How does an antibody grip a surface made mostly of charged and polar side chains, which are already well served by water? That is the problem posed by the bacterial large ribosomal subunit protein uL29. The site spans two helices and the short loop between them, with only a few hydrophobic residues among the acids, amides and lysines.

Target sequence: MKARELQELRQGSSPQDLQEKVQDLKSELFNLRFQLATGQLENPMRIREVKKSIAQIKTILREKELRAFEQ

Starting antibody Fv: VH: EVQLQQSGAELVRPGSSVKISCKGSGYSDTTDYVNWVKQRPGQGLEWIGQINLNSLNTNYNGKFKGKATLTADKSSSTAYMQLSSLTSEDSAVYFCASSDFLKSFVLAFWGQGTSVTVSS VL: DIVLTQSPASLTVSLGQRATISCRASESVDDGGISHMHWYQQKPGQPPKLLIYRASNLESGIPARFSGSGSRTDFTLTINPVEADDVATYYCQQGYNYPYTFGGGTKLEIK

The predicted pose of the binder on its target:
Amino acid sequence: MKARELQELRQGSSPQDLQEKVQDLKSELFNLRFQLATGQLENPMRIREVKKSIAQIKTILREKELRAFEQ
Amino acid sequence: EVQLQQSGAELVRPGSSVKISCKGSGYSDTTDYVNWVKQRPGQGLEWIGQINLNSLNTNYNGKFKGKATLTADKSSSTAYMQLSSLTSEDSAVYFCASSDFLKSFVLAFWGQGTSVTVSS
Amino acid sequence: DIVLTQSPASLTVSLGQRATISCRASESVDDGGISHMHWYQQKPGQPPKLLIYRASNLESGIPARFSGSGSRTDFTLTINPVEADDVATYYCQQGYNYPYTFGGGTKLEIK
């Protein structure tokens, strides 16, 4: 995701929404990997994009968790 | 801009099922959910659930588990809601609404509504 | 479930006056100072229309005479001045926790 999109998620999304987004992306990633393994995947770059987005959203969730724990 | 077109009004018998469609146009890469909302005549709004257009994952209001089943066809940009075992309490207008994570997951774009009337 | 209680259930005001609608949540809808409370307008025979998101942000295309305020459990929608086009029912909605819930609605009328 682009920096502007990540900033919107930081400021405008509840932790529950972000957790659901991670689960949705994980499900998509599983399906994309299955499609790759069966030769049905048309856009392999989507796998890379989804993995990056999962990592970025998890970082935001950890930032929110650490901020809440510290004060 | 996102536009949502719902299927037409339904007149159905008790105990039957009905399937409502919600066809979207102008979806973006950041559109994430189609949500479903019930409104009985002269009453307020109830969130039924949502379906993710990419993963097909669903989240339901517990009140509607077993009543509503949400599906989608990504290739036609169409979401569906099936209502089963219909009773007079299911007579309502049903709205679909799309959310976008860049729009703070709010229900920014709404379909026109589908009236379902359950009568014997 | 987070219960949203709107008051009043109906409100009659004169053109040009201020209308104030309250929404109270049974528990906080805030995350890190961000309130996940949204406001919709619904006219008869039409779908709801988003007015205000995250308590105080005006949706694009909505007149500036609509405003929102509040945090945690207490929220207010203000219409000032009220115009004839504002005859509608207004709903608050929390987007903090599943299931998402709506207030019971406030019907605005012009006398």

Numbering runs sequentially along each chain. Binder residues carry a VH or VL label, and unlabelled residues belong to the target. Every structure and outcome here is computed, with effects judged by comparing predicted interfaces, and none is measured.

Applied to the starting design, VL p.Asp31Asn is predicted to be binding-neutral. VL Asp31, in CDR-L1, lies against Pro15 and forms a salt bridge with Lys64. The uncharged asparagine instead hydrogen-bonds to the backbone of Gln23, with the whole binder in a different pose, so the tie says little about the value of the original salt bridge. The starting design remains the running best.

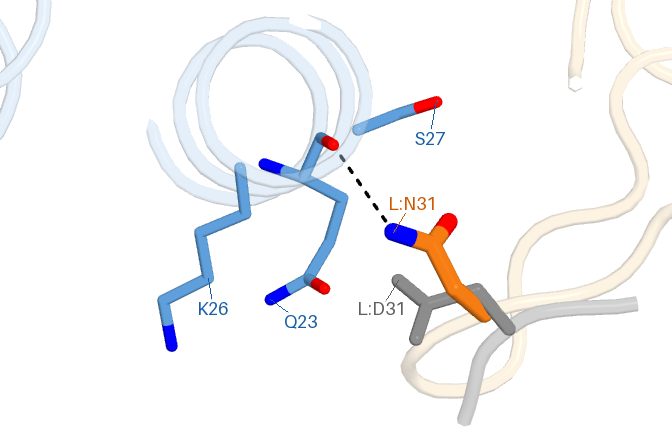
VL p.Asp31Asn near Gln23, Lys26 and Ser27, with the old binder laid onto the new pose, the old side chain gray, the new one orange and target residues blue. The close-ups each come from a single predicted structure, whose polar contacts are dashed; the description keeps to bonds found in a majority of the models.

Looked at VL p.Asp31Tyr today. Predicted call: reduces binding. A large neutral ring replaces the small acid that pairs with Lys64, and the variant finds no reliable placement on the target. Lost charge or added bulk could be responsible, but there are no trustworthy contacts to decide between them. The change is dropped.

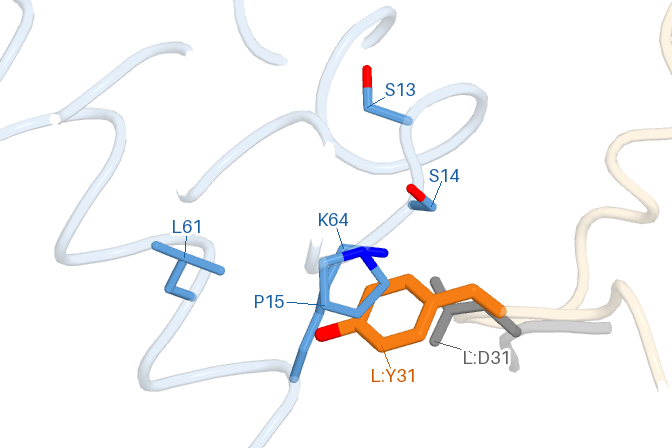
VL p.Asp31Tyr laid onto the earlier design's pose, with Ser13, Ser14, Pro15, Leu61 and Lys64.

The binder with VL p.Gly95Lys should, by prediction, bind the target far more avidly than the running best. This CDR-L3 position only grazes Ser14 and Asp17, as either glycine or lysine. Elsewhere, VH Ser104 gains contact with Gly12 and VH Leu102 loses contact with Glu8. These small shifts do not explain so large a gain, though a positive charge plausibly suits the acidic stretch around Asp17 and Glu20. This variant becomes the running best.

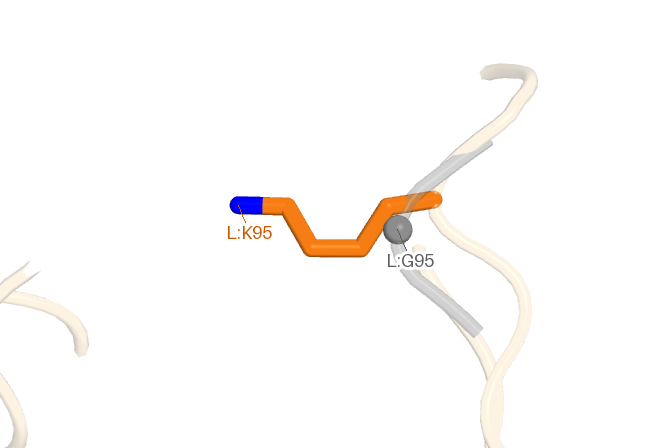
VL p.Gly95Lys, with no target residue close enough to be drawn.

For the variant combining VL p.Asp31Asn, p.Ile34Asn and p.His36Asn, the predicted affinity declines sharply. In the running best, these CDR-L1 residues follow the target's loop: VL Asp31 meets Pro15 and Lys64, VL Ile34 meets Gln11, and VL His36 covers Ser13 and Ser14. With asparagines throughout, no dependable pose emerges. Giving up a charge, an aliphatic surface and a ring together may leave too little to hold the loop, but the blame cannot be divided. None is kept.

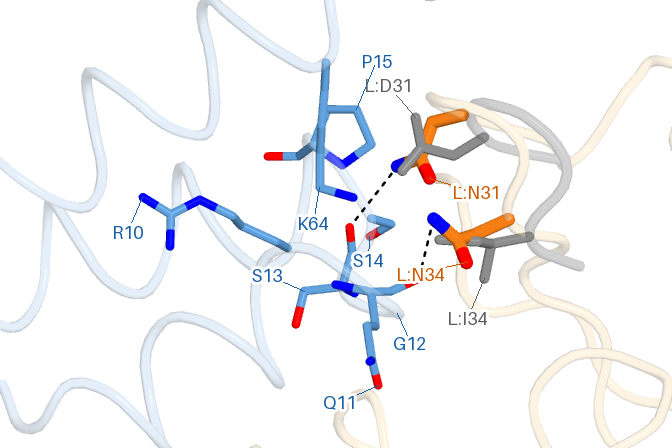
VL p.Asp31Asn and p.Ile34Asn, with Arg10 through Pro15 and Lys64.

Tagged VL p.Asp31Asn alone, now alongside VL Lys95; the modelled binder binds the target much less readily. The asparagine still rests on Pro15, but the salt bridge to Lys64 is gone. Because amide and acid are nearly the same size, the charge appears to matter in this pose. The earlier tie came with a different pose, which may have masked the cost. VL Asp31 stays.

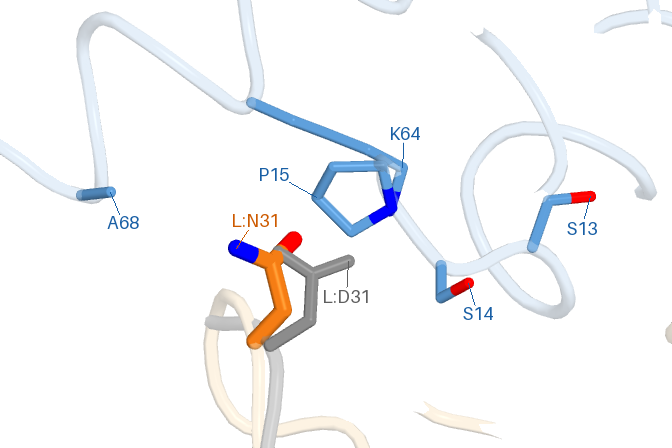
VL p.Asp31Asn, with Ser13, Ser14, Pro15, Lys64 and Ala68.

The VL p.Ser35Asn variant is predicted to bind about as strongly as the running best. Although it sits between two CDR-L1 residues that touch the target, neither the serine nor the asparagine makes a lasting contact of its own. One small polar group presumably serves as well as another here, and the serine is retained.

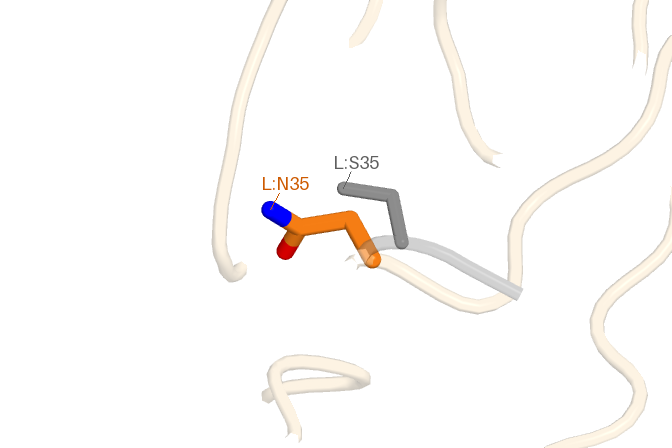
VL p.Ser35Asn, with no target residue near enough to appear.

Applied to the running best, VL p.Tyr96Leu is computed to be roughly binding-neutral. The CDR-L3 tyrosine skims Ser14, Pro15 and Gln16, and the leucine skims only Ser14 and Gln16, while VL Arg54 picks up contact with Gln11. Such a marginal position seems to have little need of a ring or a hydroxyl. The running best is unchanged.

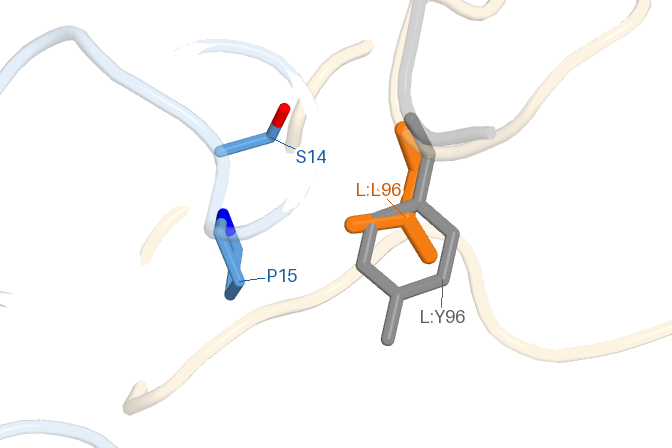
VL p.Tyr96Leu beside Ser14 and Pro15.

Looked at VH p.Leu102Val with VL p.Ile34Ala and VL p.Pro99Lys. Predicted call: greatly enhances binding. In CDR-H3, VH Leu102 touches Glu5, whereas the shorter valine touches both Glu5 and the hydrophobic Leu9. Alanine at VL 34 lies against Gly12, where isoleucine meets Gln11. VL 99 has no persistent target contact as proline or lysine.

The wider interface shifts too. In CDR-H1, VH Asp29 gains a backbone hydrogen bond to Lys21 and a salt bridge with Arg46, and VH Asp32 pairs with Lys21. Hydrogen bonds from VH Asn52 to Asp24 and from VH Asn59 to Glu20 disappear, as does the VH Ser104 contact with Gly12. Smaller side chains may let the binder settle so that its acids reach the target's bases, but no single change can be credited. All three are carried forward in the new running best.

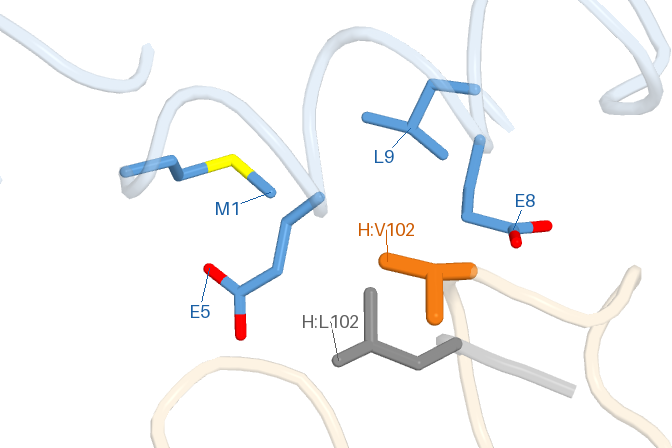
VH p.Leu102Val, with Met1, Glu5, Glu8 and Leu9.

The binder with VH p.Asn57Gln, VH p.Phe105Gln and VL p.Gly32Asp is expected to bind far less avidly than the running best. VH Asn57, in CDR-H2, hydrogen-bonds to Asp24 and Ser27, but the longer glutamine only brushes them. The VH Phe105 ring lies against Asp17, while its replacement makes just glancing contact with Asp17 and Glu20. VL Asp32 does reach Pro15 and forms salt bridges with Lys64 and Arg67, where glycine has no stable contact. However, VH Asp29 and VH Asp32 lose their links to Lys21 and, for the former, Arg46. The new ion pairs apparently fail to repay the losses on VH, and the set is discarded.

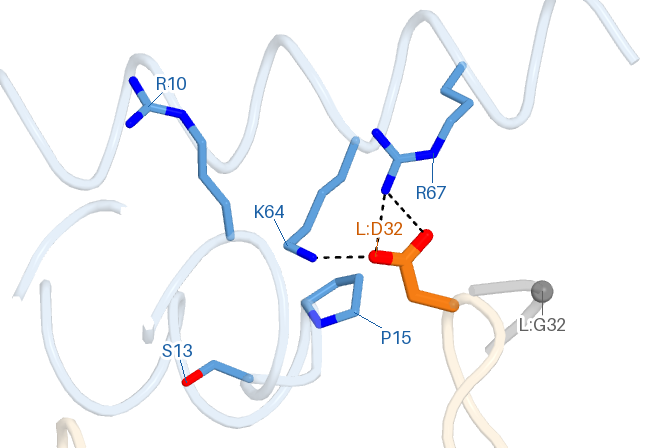
VL p.Gly32Asp, with Arg10, Ser13, Pro15, Lys64 and Arg67.

For the VH p.Ser55Tyr variant, the computed affinity declines steeply. The CDR-H2 serine sits against Asp24 and hydrogen-bonds to it. Tyrosine does both and also reaches Glu28, yet its neighbours suffer: VH Asn52 loses contact with Asp24 and VH Asn57 loses its hydrogen bond there. VL Ala34 also leaves Gly12. The ring probably crowds a cluster of small polar residues around the target's carboxylate, so the serine stays.

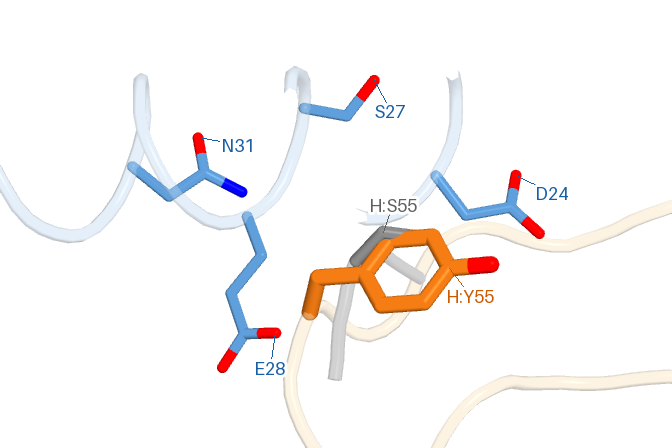
VH p.Ser55Tyr, with Asp24, Ser27, Glu28 and Asn31.

Tagged VH p.Asn57Tyr; in the prediction, the binder now binds the target less readily. The ring leans on Ser27 but makes neither of the asparagine's hydrogen bonds, to Asp24 or Ser27. Glutamine also fails to make them, which suggests that the short amide has the reach and geometry this spot needs. The change is not kept.

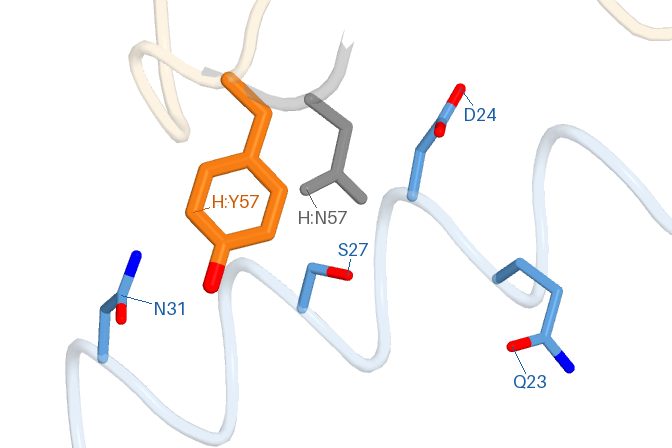
VH p.Asn57Tyr, with Gln23, Asp24, Ser27 and Asn31.

The variant with VH p.Asn54Ala, p.Ser55Thr and p.Phe101Ser is predicted to bind far less strongly. VH Phe101, in CDR-H3, nestles among Met1, Leu9, Leu18, Ile57 and Lys21, the most hydrophobic patch of the site. Serine gives all of this up for a backbone hydrogen bond to Ser13. In CDR-H2, alanine loses the Glu28 contact of VH Asn54, and threonine at VH 55 trades its hold on Asp24 for contact with Glu28. Uncovering the hydrophobic patch is a likely cost, though it cannot be separated from the disruption around Asp24. The running best stands.

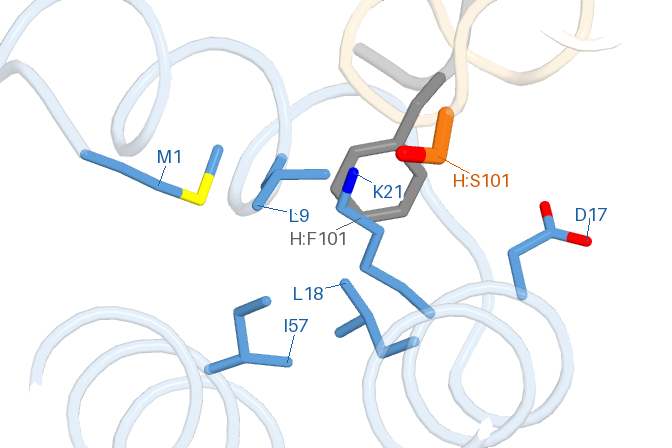
VH p.Phe101Ser, with Met1, Leu9, Asp17, Leu18, Lys21 and Ile57.

Applied to the running best, VH p.Phe101Trp is about binding-neutral in the model. The indole keeps contact with Met1, Leu9, Lys21 and Ile57, but not Leu18. VL Asn97 gains a hydrogen bond to Gln16, and VH Asp29 loses its backbone bond to Lys21. The patch seems to accept a larger, mostly nonpolar ring without rewarding it, and phenylalanine is retained.

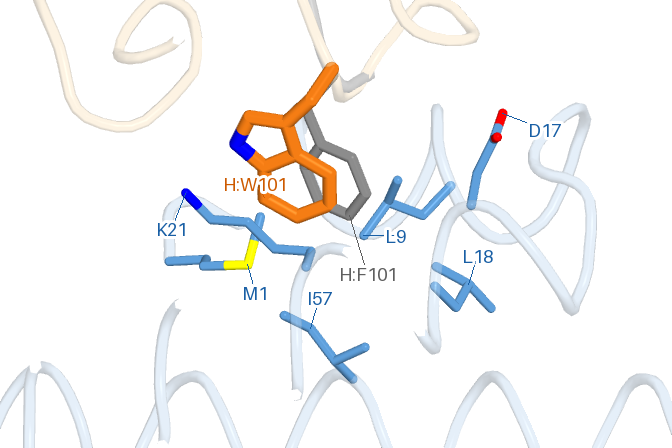
VH p.Phe101Trp, with Met1, Leu9, Asp17, Leu18, Lys21 and Ile57.

Looked at VH p.Tyr33Val with VH p.Phe105Leu and VL p.Asp31Asn. Predicted call: does little or nothing to binding. VH Tyr33 lies across Lys21 and Asp24 and hydrogen-bonds to the latter, whereas valine holds neither. Leucine at VH 105 preserves the Asp17 contact. VL Asp31 touches Ser14 and Pro15 in this running best, and asparagine keeps only Ser14. The aspartate no longer bridges to Lys64 here, which may be why its loss is now tolerated. New contacts, including VH Phe101 with Asp17 and VL Tyr96 with Gln16, might offset the missing tyrosine. None of the changes is adopted.

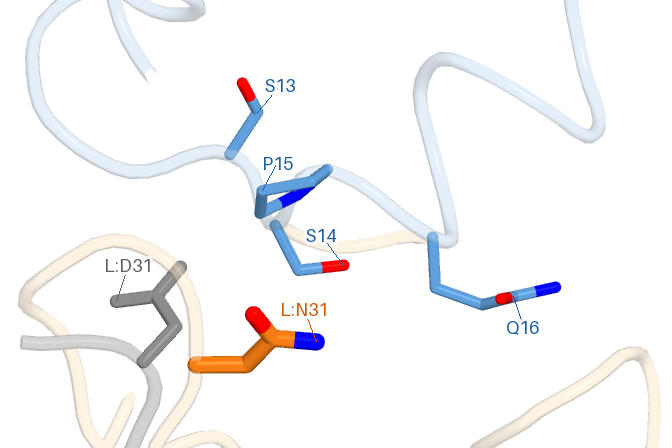
VL p.Asp31Asn, with Ser13, Ser14, Pro15 and Gln16.

The binder with VH p.Asp29Ser, VH p.Phe101Tyr and VL p.Tyr98Asp should, as modelled, bind much less avidly than the running best. Serine at VH 29 forfeits the Arg46 salt bridge and the backbone bond to Lys21. Tyrosine at VH 101 keeps Met1, Leu9 and Lys21 and adds a backbone hydrogen bond to Ser13, but loses Leu18 and Ile57. VL Tyr98, in CDR-L3, covers Gln16 and Glu20 and hydrogen-bonds to Gln19, while aspartate instead puts a negative charge near Glu20. Lost ion pairing, poorer burial and repulsion could each contribute, and the set is dropped.

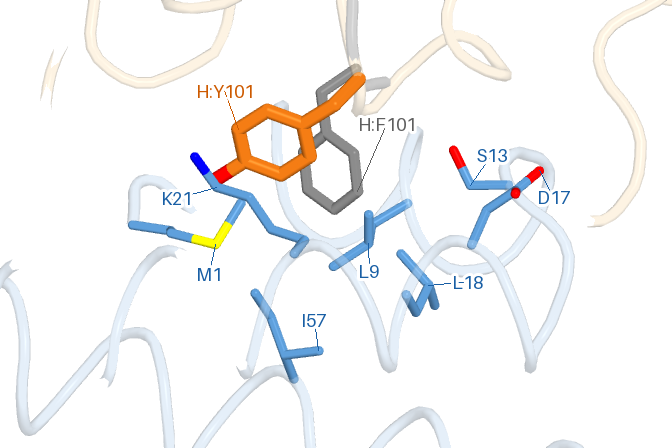
VH p.Phe101Tyr, with Met1, Leu9, Ser13, Asp17, Leu18, Lys21 and Ile57.

For the VH p.Asn54Ser variant, the predicted affinity holds steady. Both asparagine and serine rest against Glu28, so either small polar side chain seems adequate at this edge of CDR-H2. The asparagine stays.

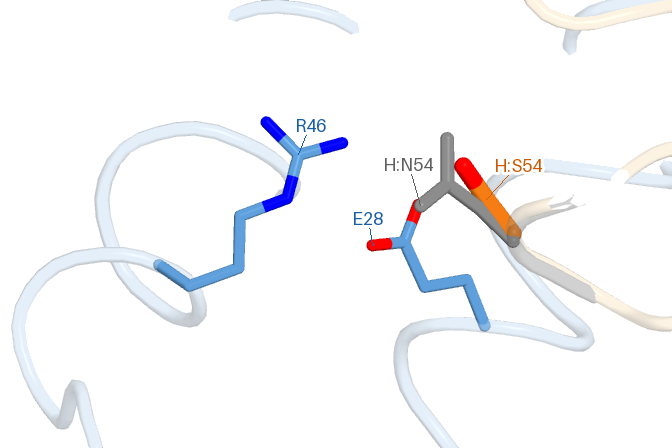
VH p.Asn54Ser, with Glu28 and Arg46.

The overall best design carries VH p.Leu102Val with VL p.Ile34Ala, p.Gly95Lys and p.Pro99Lys, and it is predicted to bind far better than the start. Its interface is modelled with confidence, and in it VL Lys95 forms salt bridges with Asp17 and Glu20, consistent with the charge match suggested earlier.

Final design: VH: EVQLQQSGAELVRPGSSVKISCKGSGYSDTTDYVNWVKQRPGQGLEWIGQINLNSLNTNYNGKFKGKATLTADKSSSTAYMQLSSLTSEDSAVYFCASSDFVKSFVLAFWGQGTSVTVSS VL: DIVLTQSPASLTVSLGQRATISCRASESVDDGGASHMHWYQQKPGQPPKLLIYRASNLESGIPARFSGSGSRTDFTLTINPVEADDVATYYCQQKYNYKYTFGGGTKLEIK

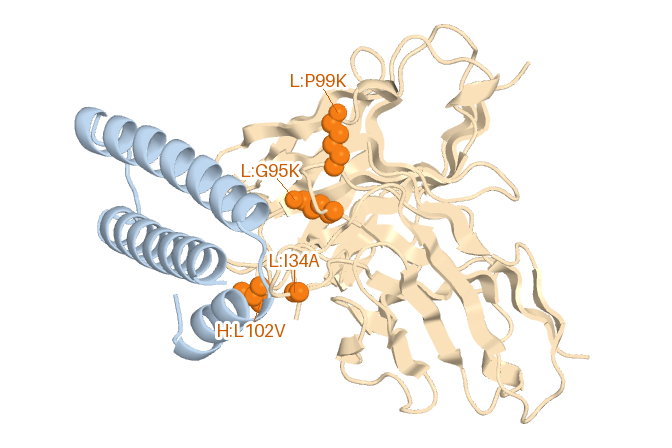
The whole final complex, with the target pale blue, the binder pale orange and the side chains that differ from the start as orange spheres.

The predictions favor a binder that matches this target's charges locally and covers its hydrophobic patch. That means lysine at VL 95 facing Asp17 and Glu20, acids at VH 29 and VH 32 facing Arg46 and Lys21, and phenylalanine or tryptophan at VH 101 over Met1, Leu9 and Ile57. Around Asp24 and Ser27, they favor short hydrogen-bonding side chains, serine at VH 55 and asparagine at VH 57. Valine at VH 102 and alanine at VL 34 fit against the first helix, though their benefit is seen only together with VL Lys99. VL Tyr98 covers Gln16 and Glu20, VL Arg54 pairs with Glu8, and aspartate is the safest choice at VL 31, where its value depends on the pose.

The predictions argue against bulky rings at VH 55 and VH 57, and against tyrosine at VL 31. On the weaker evidence of combined changes, they also discourage a small polar residue at VH 101, an acid beside Glu20, and replacing the CDR-L1 contact residues wholesale with asparagine.